Researcher: The target is an RluA family pseudouridine synthase from Gammaproteobacteria.

Target sequence: MISLSLDRFIHYLDDDLVVINKPAGMPSVPGKNPHFPHNLYHWLQNEMPPIYVVHRLDTNTSGLIVFARTRRAQSLISQQFQNRHINKTYFALVQGRPKQNYIEVHYPIASDWPRRPLQKLDWNTGKPCLTQLIVAENRENHTLVELHPITGRSHQLRIHCALLGLPIVGCELYATPDPGAFGRFIPPLQVSDKQLHLHAAKLEITQPTTAERLIFEATAEFMK

Starting minibinder: MELKPQYQGKSAILVVDKKTGKVLLEVPIRHILPENVDKTVEKVVKYFKKTMPDVDWEVVLIP

Backbone model:
Amino acid sequence: MISLSLDRFIHYLDDDLVVINKPAGMPSVPGKNPHFPHNLYHWLQNEMPPIYVVHRLDTNTSGLIVFARTRRAQSLISQQFQNRHINKTYFALVQGRPKQNYIEVHYPIASDWPRRPLQKLDWNTGKPCLTQLIVAENRENHTLVELHPITGRSHQLRIHCALLGLPIVGCELYATPDPGAFGRFIPPLQVSDKQLHLHAAKLEITQPTTAERLIFEATAEFMK
Amino acid sequence: MELKPQYQGKSAILVVDKKTGKVLLEVPIRHILPENVDKTVEKVVKYFKKTMPDVDWEVVLIP
């Protein structure tokens, strides 16, 4: 029996998958901290087992996330992610204004191990990344941008925008570039609970049993 | 250390696909120490030569 609290976040449900409109501030999966009891995977697993992870959103990223409900569905959906047959559209509010209406961002990204959980630009050991950025709406001090991550590296959209000099509003992890090392960031002393203005707004996937192409859409308040 | 003359008055280094006009990378110069700009351009060029050898790209400086 699904609780009324969880039901409010369910965007779509069938025999193979569930799509959740995740609120900002909720982790997608368990972290290493056992003190954090609420993450979306455990909540779903407690109320509607079985649940299998196929991808994740950052804790402070809101919007559409899919979980598989069978191991077969997990395998087939994971294969779609691996083969880039899943289309994802994010919206972000960035500080500043892009100089071009369309930008591809090819910065290779690696974990910055001394500064975990930060990521860094690393031309040698970084994994190839691609984000497509499209200007959606210019605002007074900010710009609404549409982001298409072609690859799915950790913090990819956040660090790509920051490396462009267009940090996402509310992104404290990537707020302070390291002046001595372009591509690295200085960890904040304190991370506030400010809402990250990054939202997973559209998800296009193939239903693993019927082969039907499914399209899910959800907006965030900052998009309006 | 001051920026070299070719970078003065420039806000960014772009990698551009010459056939389509598509911007493949934008590197803001203000985030790079002046003495490191040449090295950064060199790393960008090396990276695109390795990863996009079949694309006719070029490096462009913009105001």
């Amino acid at each position: 029996m699904i609780s009324l609290s969880l039901d409010r976040f369910i965007h779509y449900l069938d025999d193979d998958l569930v799509v959740i409109n995740k609120p900002a501030g909720m982790p997608s999966v368990p972290g290493k901290n056992p003190h954090f009891p609420h993450n979306l995977y455990h909540w779903l697993q407690n109320e509607m087992p079985p649940i299998y992870v196929v991808h994740r959103l950052d804790t402070n990223t809101s919007g559409l996330i899919v979980f598989a409900r069978t191991r077969r569905a997990q395998s087939l959906i994971s294969q779609q992610f691996q083969n880039r047959h899943i289309n994802k559209t994010y919206f972000a509010l960035v500080q500043g204004r892009p100089k071009q209406n369309y930008i591809e961002v090819h910065y290779p990204i690696a974990s910055d191990w001394p500064r975990r959980p930060l990521q860094k630009l690393d031309w040698n050991t970084g994994k190839p990344c691609l984000t497509q950025l499209i200007v959606a709406e210019n605002r007074e001090n900010h710009t609404l941008v549409e982001l298409h991550p072609i690859t799915g590296r950790s913090h990819q959209l956040r660090i790509h925008c920051a490396l462009l000099g267009l940090p996402i509003v509310g992104c404290e992890l990537y707020a302070t570039p390291d002046p001595g090392a372009f591509g690295r960031f200085i960890p904040p002393l304190q991370v506030s609970d400010k809402q990250l203005h990054l939202h997973a707004a559209k998800l296009e996937i193939t239903q693993p049993t019927t082969a039907e192409r499914l399209i899910f859409e959800a907006t965030a308040e900052f998009m309006k | 250390m001051e920026l070299k003359p070719q970078y003065q008055g420039k806000s960014a280094i772009l990698v551009v696909d010459k056939k389509t006009g598509k911007v493949l990378l934008e590197v803001p110069i203000r985030h790079i120490l002046p003495e490191n700009v040449d090295k950064t351009v060199e790393k960008v060029v090396k990276y695109f030569k390795k990863t996009m050898p079949d694309v006719d790209w070029e490096v462009v400086l913009i105001p």

Modeller: All structures and binding effects discussed here are computed predictions rather than experimental measurements.

Researcher: What happens if binder histidine 31 goes to aspartate and lysine 43 to alanine?

Modeller: The calculation strongly disfavors the pair. Originally, loop residue His31 rests against target Phe182, and helix residue Lys43 against target Trp123. The mutant cannot be placed reliably, so its contacts are unknown. A carboxylate may suit Phe182 poorly, and alanine may fall short of Trp123, but the effects cannot be separated.

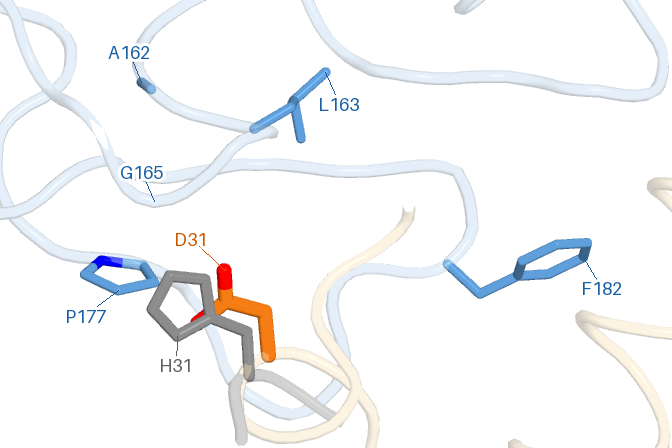
Histidine 31 to aspartate, with the old side chain gray, the new one orange, and target residues including Leu163 and Phe182 blue. Here and below, any dashes link polar atoms that lie close in one sampled model; the text counts only contacts that most of the models share.

Researcher: Back on the starting design, how does proline 28 to tyrosine fare?

Modeller: It is disfavored. Pro28, on the binder's second strand, nestles against target Leu163 and Leu164. No dependable pose emerges with tyrosine; perhaps its large ring fits badly where compact proline sits.

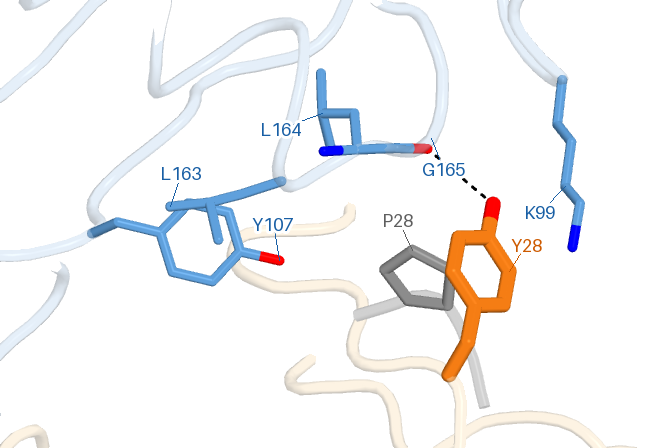
Proline 28 to tyrosine, near target Tyr107, Leu163 and Leu164.

Researcher: And proline 28 to glycine, with isoleucine 62 to leucine?

Modeller: That mutant is strongly disfavored, and its position is uncertain. Glycine removes the ring that meets the target's leucines and probably loosens the backbone. Ile62, on the binder's third strand, only grazes target Lys99, but its mutation may also contribute.

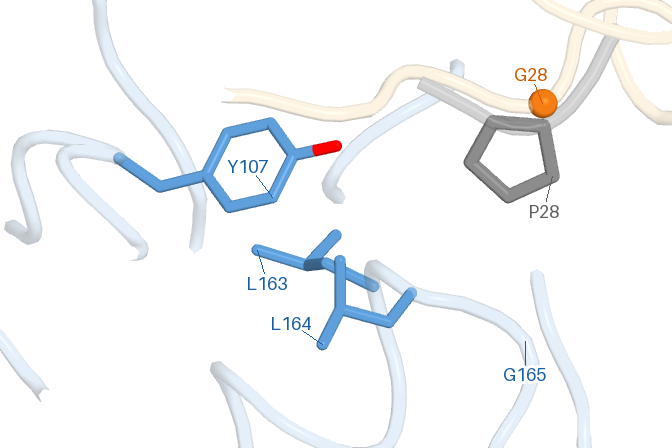
Proline 28 to glycine, beside target Leu163 and Leu164.

Researcher: What about lysine 22 to glutamate?

Modeller: The calculation disfavors it heavily. Binder Lys22 reaches from a loop to lie against target Tyr102 and Glu104, forming a salt bridge with the latter. The mutant has no trustworthy pose, but repulsion between neighboring glutamates is a plausible cause.

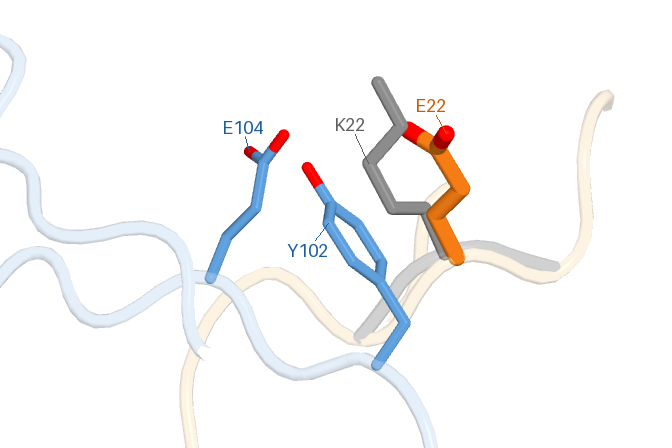
Lysine 22 to glutamate, beside target Tyr102 and Glu104.

Researcher: How about tyrosine 47 to alanine?

Modeller: It is disfavored by a wide margin. Tyr47, on the binder's helix, leans on target Pro108 and Trp123. The new arrangement is unresolved, but a methyl group presumably cannot replace that broad surface against the target's rings.

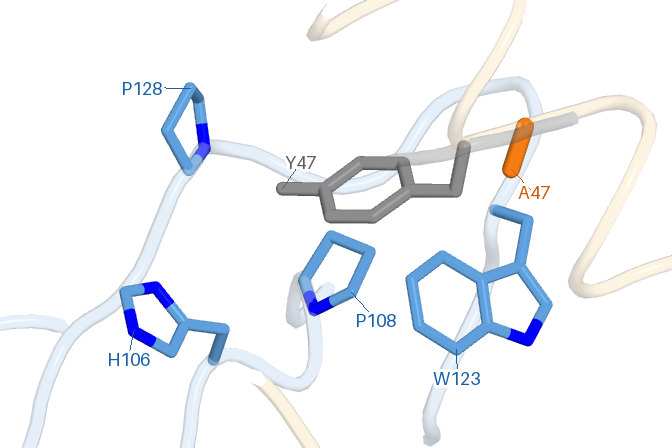
Tyrosine 47 to alanine, near target Pro108 and Trp123.

Researcher: What comes of leucine 25 to phenylalanine plus leucine 33 to glutamate?

Modeller: Together they are strongly disfavored, with no reliable placement. Leu25, on the binder's second strand, contacts target His106 and Tyr107, while loop residue Leu33 meets target Pro179. Either added bulk on the strand or charge beside the nonpolar proline could be responsible.

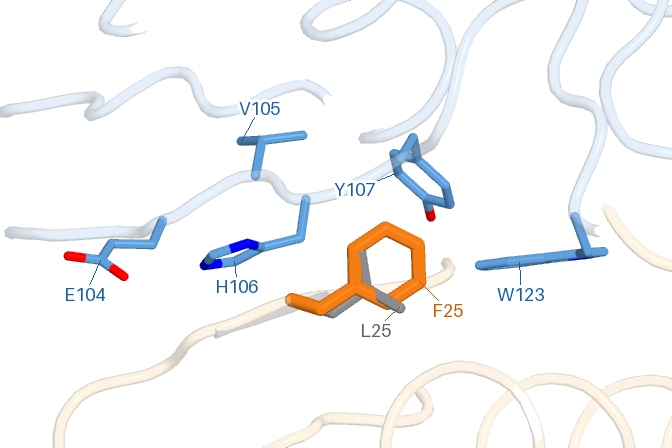
Leucine 25 to phenylalanine, laid onto the earlier design's pose near target His106 and Tyr107.

Researcher: And leucine 25 to phenylalanine alone?

Modeller: The calculation strongly disfavors that too, so this mutation is damaging by itself. Its contacts are uncertain, but the space beside target His106 and Tyr107 may accept a branched leucine more readily than a rigid aromatic ring.

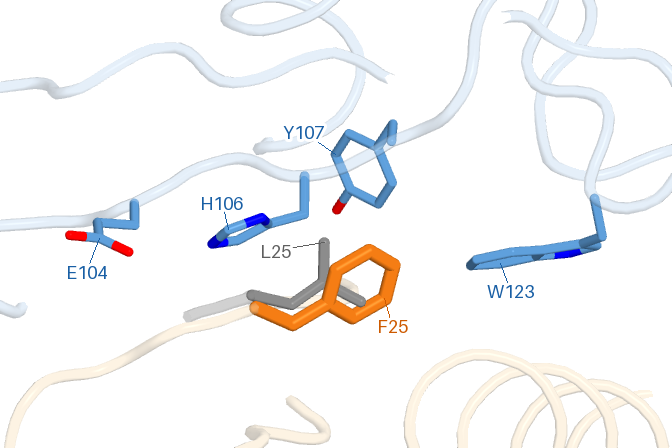
Leucine 25 to phenylalanine, with target Glu104, His106, Tyr107 and Trp123.

Researcher: What does leucine 33 to alanine do?

Modeller: It comes out disfavored, without a convincing pose. Alanine is probably too short to preserve leucine's nonpolar contact with target Pro179.

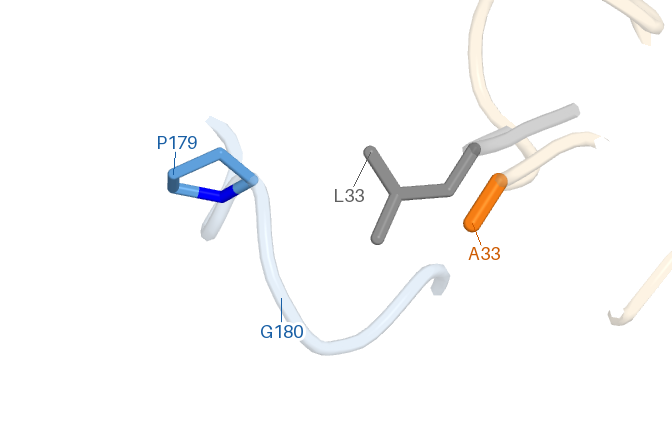
Leucine 33 to alanine, near target Pro179 and Gly180.

Researcher: Leucine 33 to methionine?

Modeller: Also disfavored, and again the placement is unclear. Methionine has the length and hydrophobicity to meet target Pro179, which suggests that leucine's branched shape matters too.

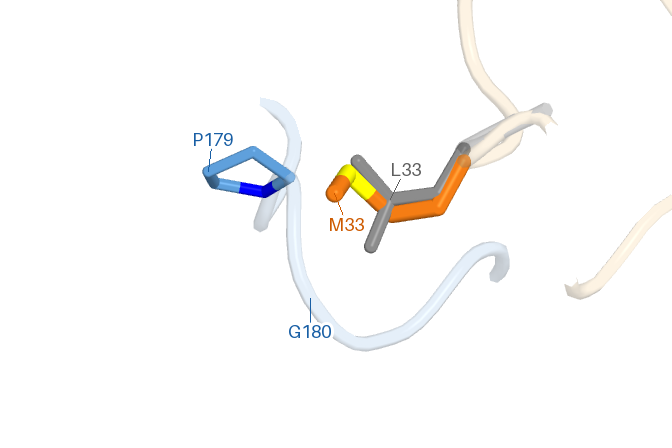
Leucine 33 to methionine, near target Pro179 and Gly180.

Researcher: Leucine 33 to phenylalanine?

Modeller: The calculation disfavors it and leaves its contacts unsettled. Smaller, more flexible and aromatic replacements all trail leucine, so the fit against target Pro179 seems specific.

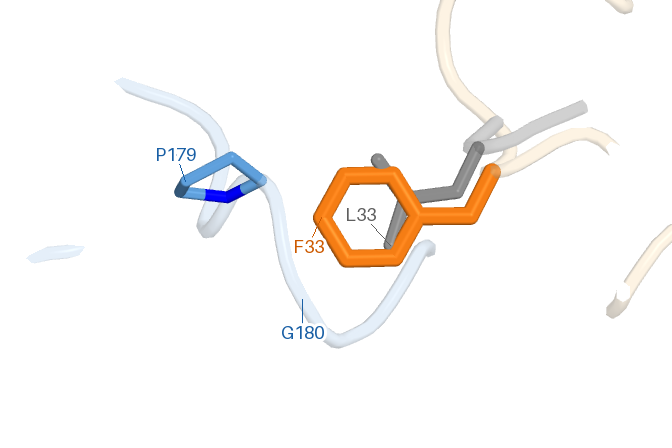
Leucine 33 to phenylalanine, near target Pro179 and Gly180.

Researcher: Suppose leucine 25 to phenylalanine comes with glutamate 26 to lysine.

Modeller: That combination is heavily disfavored. Binder Glu26 makes a backbone hydrogen bond to target Tyr107 and touches Leu164; the mutant's geometry cannot be trusted. Since Phe25 alone is already costly, this shows only that lysine does not rescue it. The starting design remains the running best.

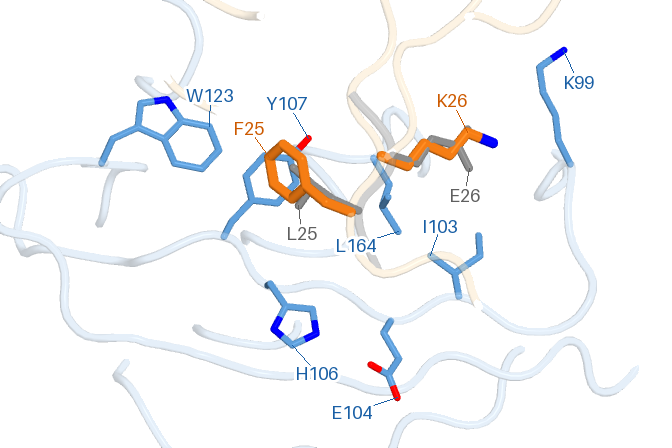
Leucine 25 to phenylalanine and glutamate 26 to lysine, laid onto the earlier design's pose near target Lys99, His106, Tyr107 and Leu164.

Researcher: What about lysine 22 to leucine?

Modeller: It is favored by the calculation and becomes the running best. Binder Leu22 still lies against target Tyr102 and Glu104, although the salt bridge is gone. That charge pair is evidently dispensable. Leucine may cover the tyrosine ring better while avoiding the repulsion suspected for glutamate.

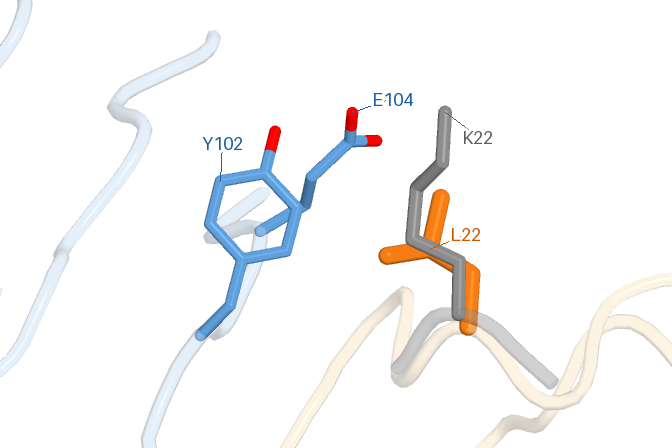
Lysine 22 to leucine, beside target Tyr102 and Glu104.

Researcher: Keeping Leu22, how do valine 23 to isoleucine and leucine 24 to methionine fare?

Modeller: The calculation favors them, and both carry forward. In the binder's loop, Ile23 keeps valine's contact with target Gln100 and its backbone-to-backbone hydrogen bond with Glu104, and now reaches Ile103. Strand residue Met24, like the leucine before it, only skims target Glu104, Val105 and His106. Elsewhere, binder Gly21 gains a backbone hydrogen bond to target Gln100, and binder Glu26 settles against target Lys99 in a salt bridge. The added hydrophobic contact may help, but neither mutation is tested alone.

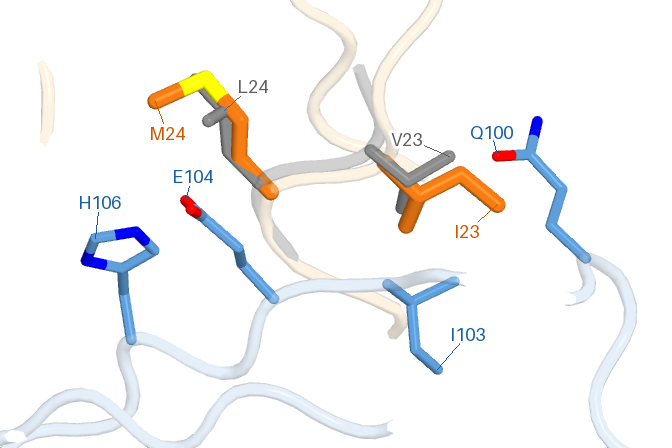
Valine 23 to isoleucine and leucine 24 to methionine, with target Gln100, Ile103, Glu104 and His106.

Researcher: What happens with arginine 30 to proline and tyrosine 47 to valine?

Modeller: Against the running best, this mutant is strongly disfavored and is set aside. Binder loop residue Arg30 hydrogen-bonds to the backbone of target Gly165, and proline has no donor to offer. Valine, like alanine earlier, lacks the ring that meets target Pro108 and Trp123. Either loss could matter, and there is no reliable pose to inspect.

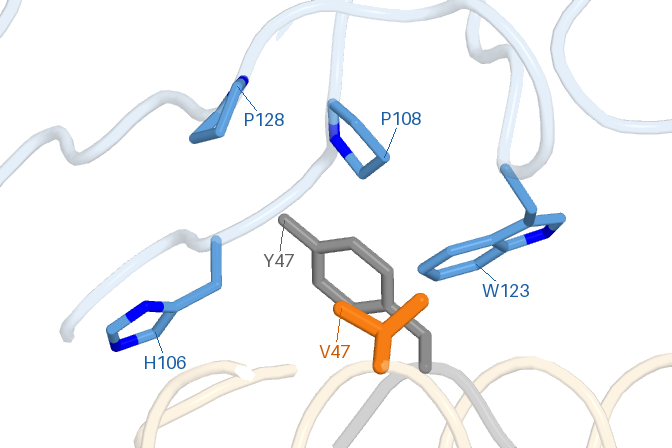
Tyrosine 47 to valine, near target Pro108 and Trp123.

Researcher: And alanine 12 to glutamate with isoleucine 62 to valine?

Modeller: They are disfavored, so the running best stands. On the binder's first strand, Ala12 has no consistent partner, whereas Glu12 contacts target Lys99 and forms a salt bridge. However, binder Ile62 rests against that lysine in the running best, and Val62 loses steady contact. The binder's Gly21 bond to target Gln100 and Glu26 pairing with Lys99 also vanish. The new salt bridge may simply displace existing interactions.

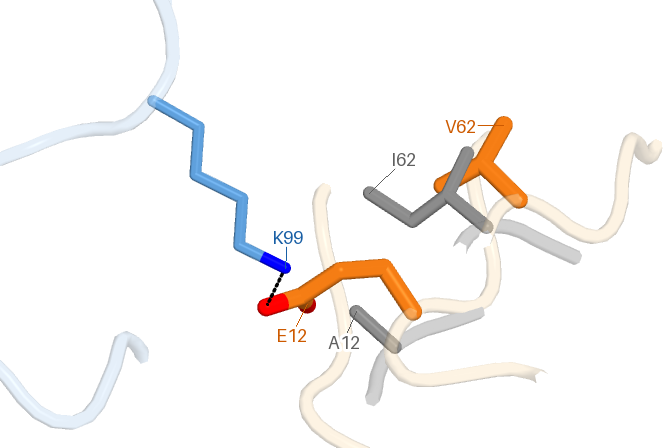
Alanine 12 to glutamate and isoleucine 62 to valine, around target Lys99.

Researcher: How about histidine 31 to leucine?

Modeller: The calculation strongly favors it, making it the running best. Binder Leu31 sits against target Phe182, as histidine does. A nonpolar side chain probably suits that ring better, consistent with the poor showing of the mutant containing aspartate here. The contacts alone do not explain so large a gain: binder Gly21 loses its bond to target Gln100, and binder Glu26 its contact and salt bridge with target Lys99. Those interactions therefore seem optional.

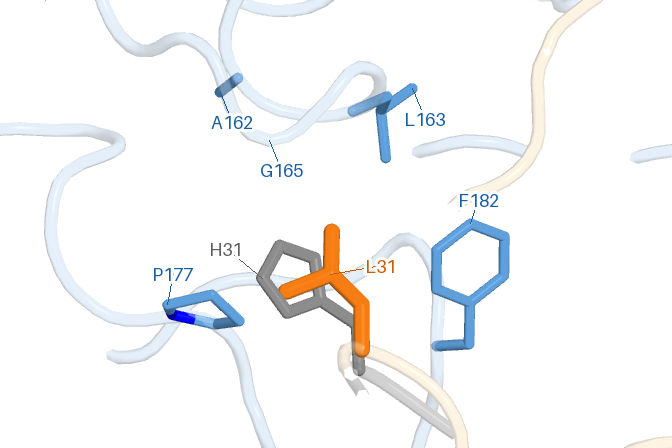
Histidine 31 to leucine, near target Leu163, Pro177 and Phe182.

Researcher: Which design is best overall?

Modeller: The one combining lysine 22 to leucine, valine 23 to isoleucine, leucine 24 to methionine and histidine 31 to leucine. It is strongly favored over the start, and its interface is predicted with confidence.

Final sequence: MELKPQYQGKSAILVVDKKTGLIMLEVPIRLILPENVDKTVEKVVKYFKKTMPDVDWEVVLIP

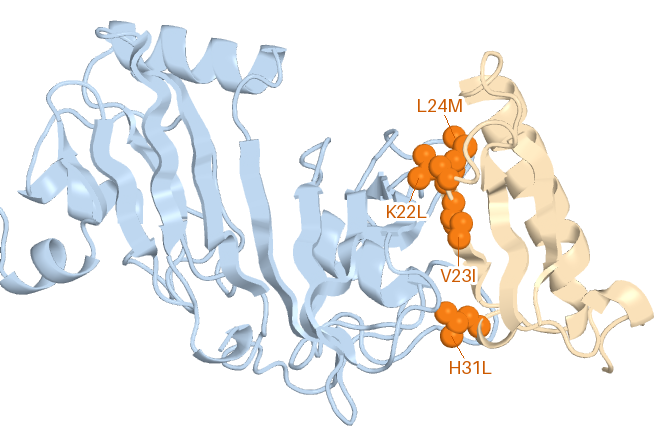
The final complex, with the target pale blue, the binder pale orange, and side chains that differ from the start as orange spheres.

Researcher: What does this target want from a binder?

Modeller: The predictions favor well-fitted nonpolar side chains around backbone hydrogen bonds, which run from binder positions 23 and 26 to target Glu104 and Tyr107. Along that stretch, they favor leucine at 22 against target Tyr102 and leucine at 25 against His106 and Tyr107. Isoleucine at 23, reaching target Ile103, is favored together with methionine at 24.

Target Phe182 is met by binder Val27, Leu31 and Ile32, with leucine at 31 giving the largest predicted gain. The predictions also favor keeping binder Pro28 against target Leu164, Leu33 against Pro179, and aromatic Tyr47 against Pro108 and Trp123. Binder Ser11 and Arg30 add modelled hydrogen bonds to target Lys99 and Gly165, though their individual worth is untested.

The predictions argue against negative charge at binder position 22 and possibly 31, aromatic bulk at 25, 28 or 33, and shrinking 33 or 47. Hydrophobicity without the proper shape seems insufficient, as methionine at 33 suggests, and a new salt bridge is no guarantee of better predicted binding.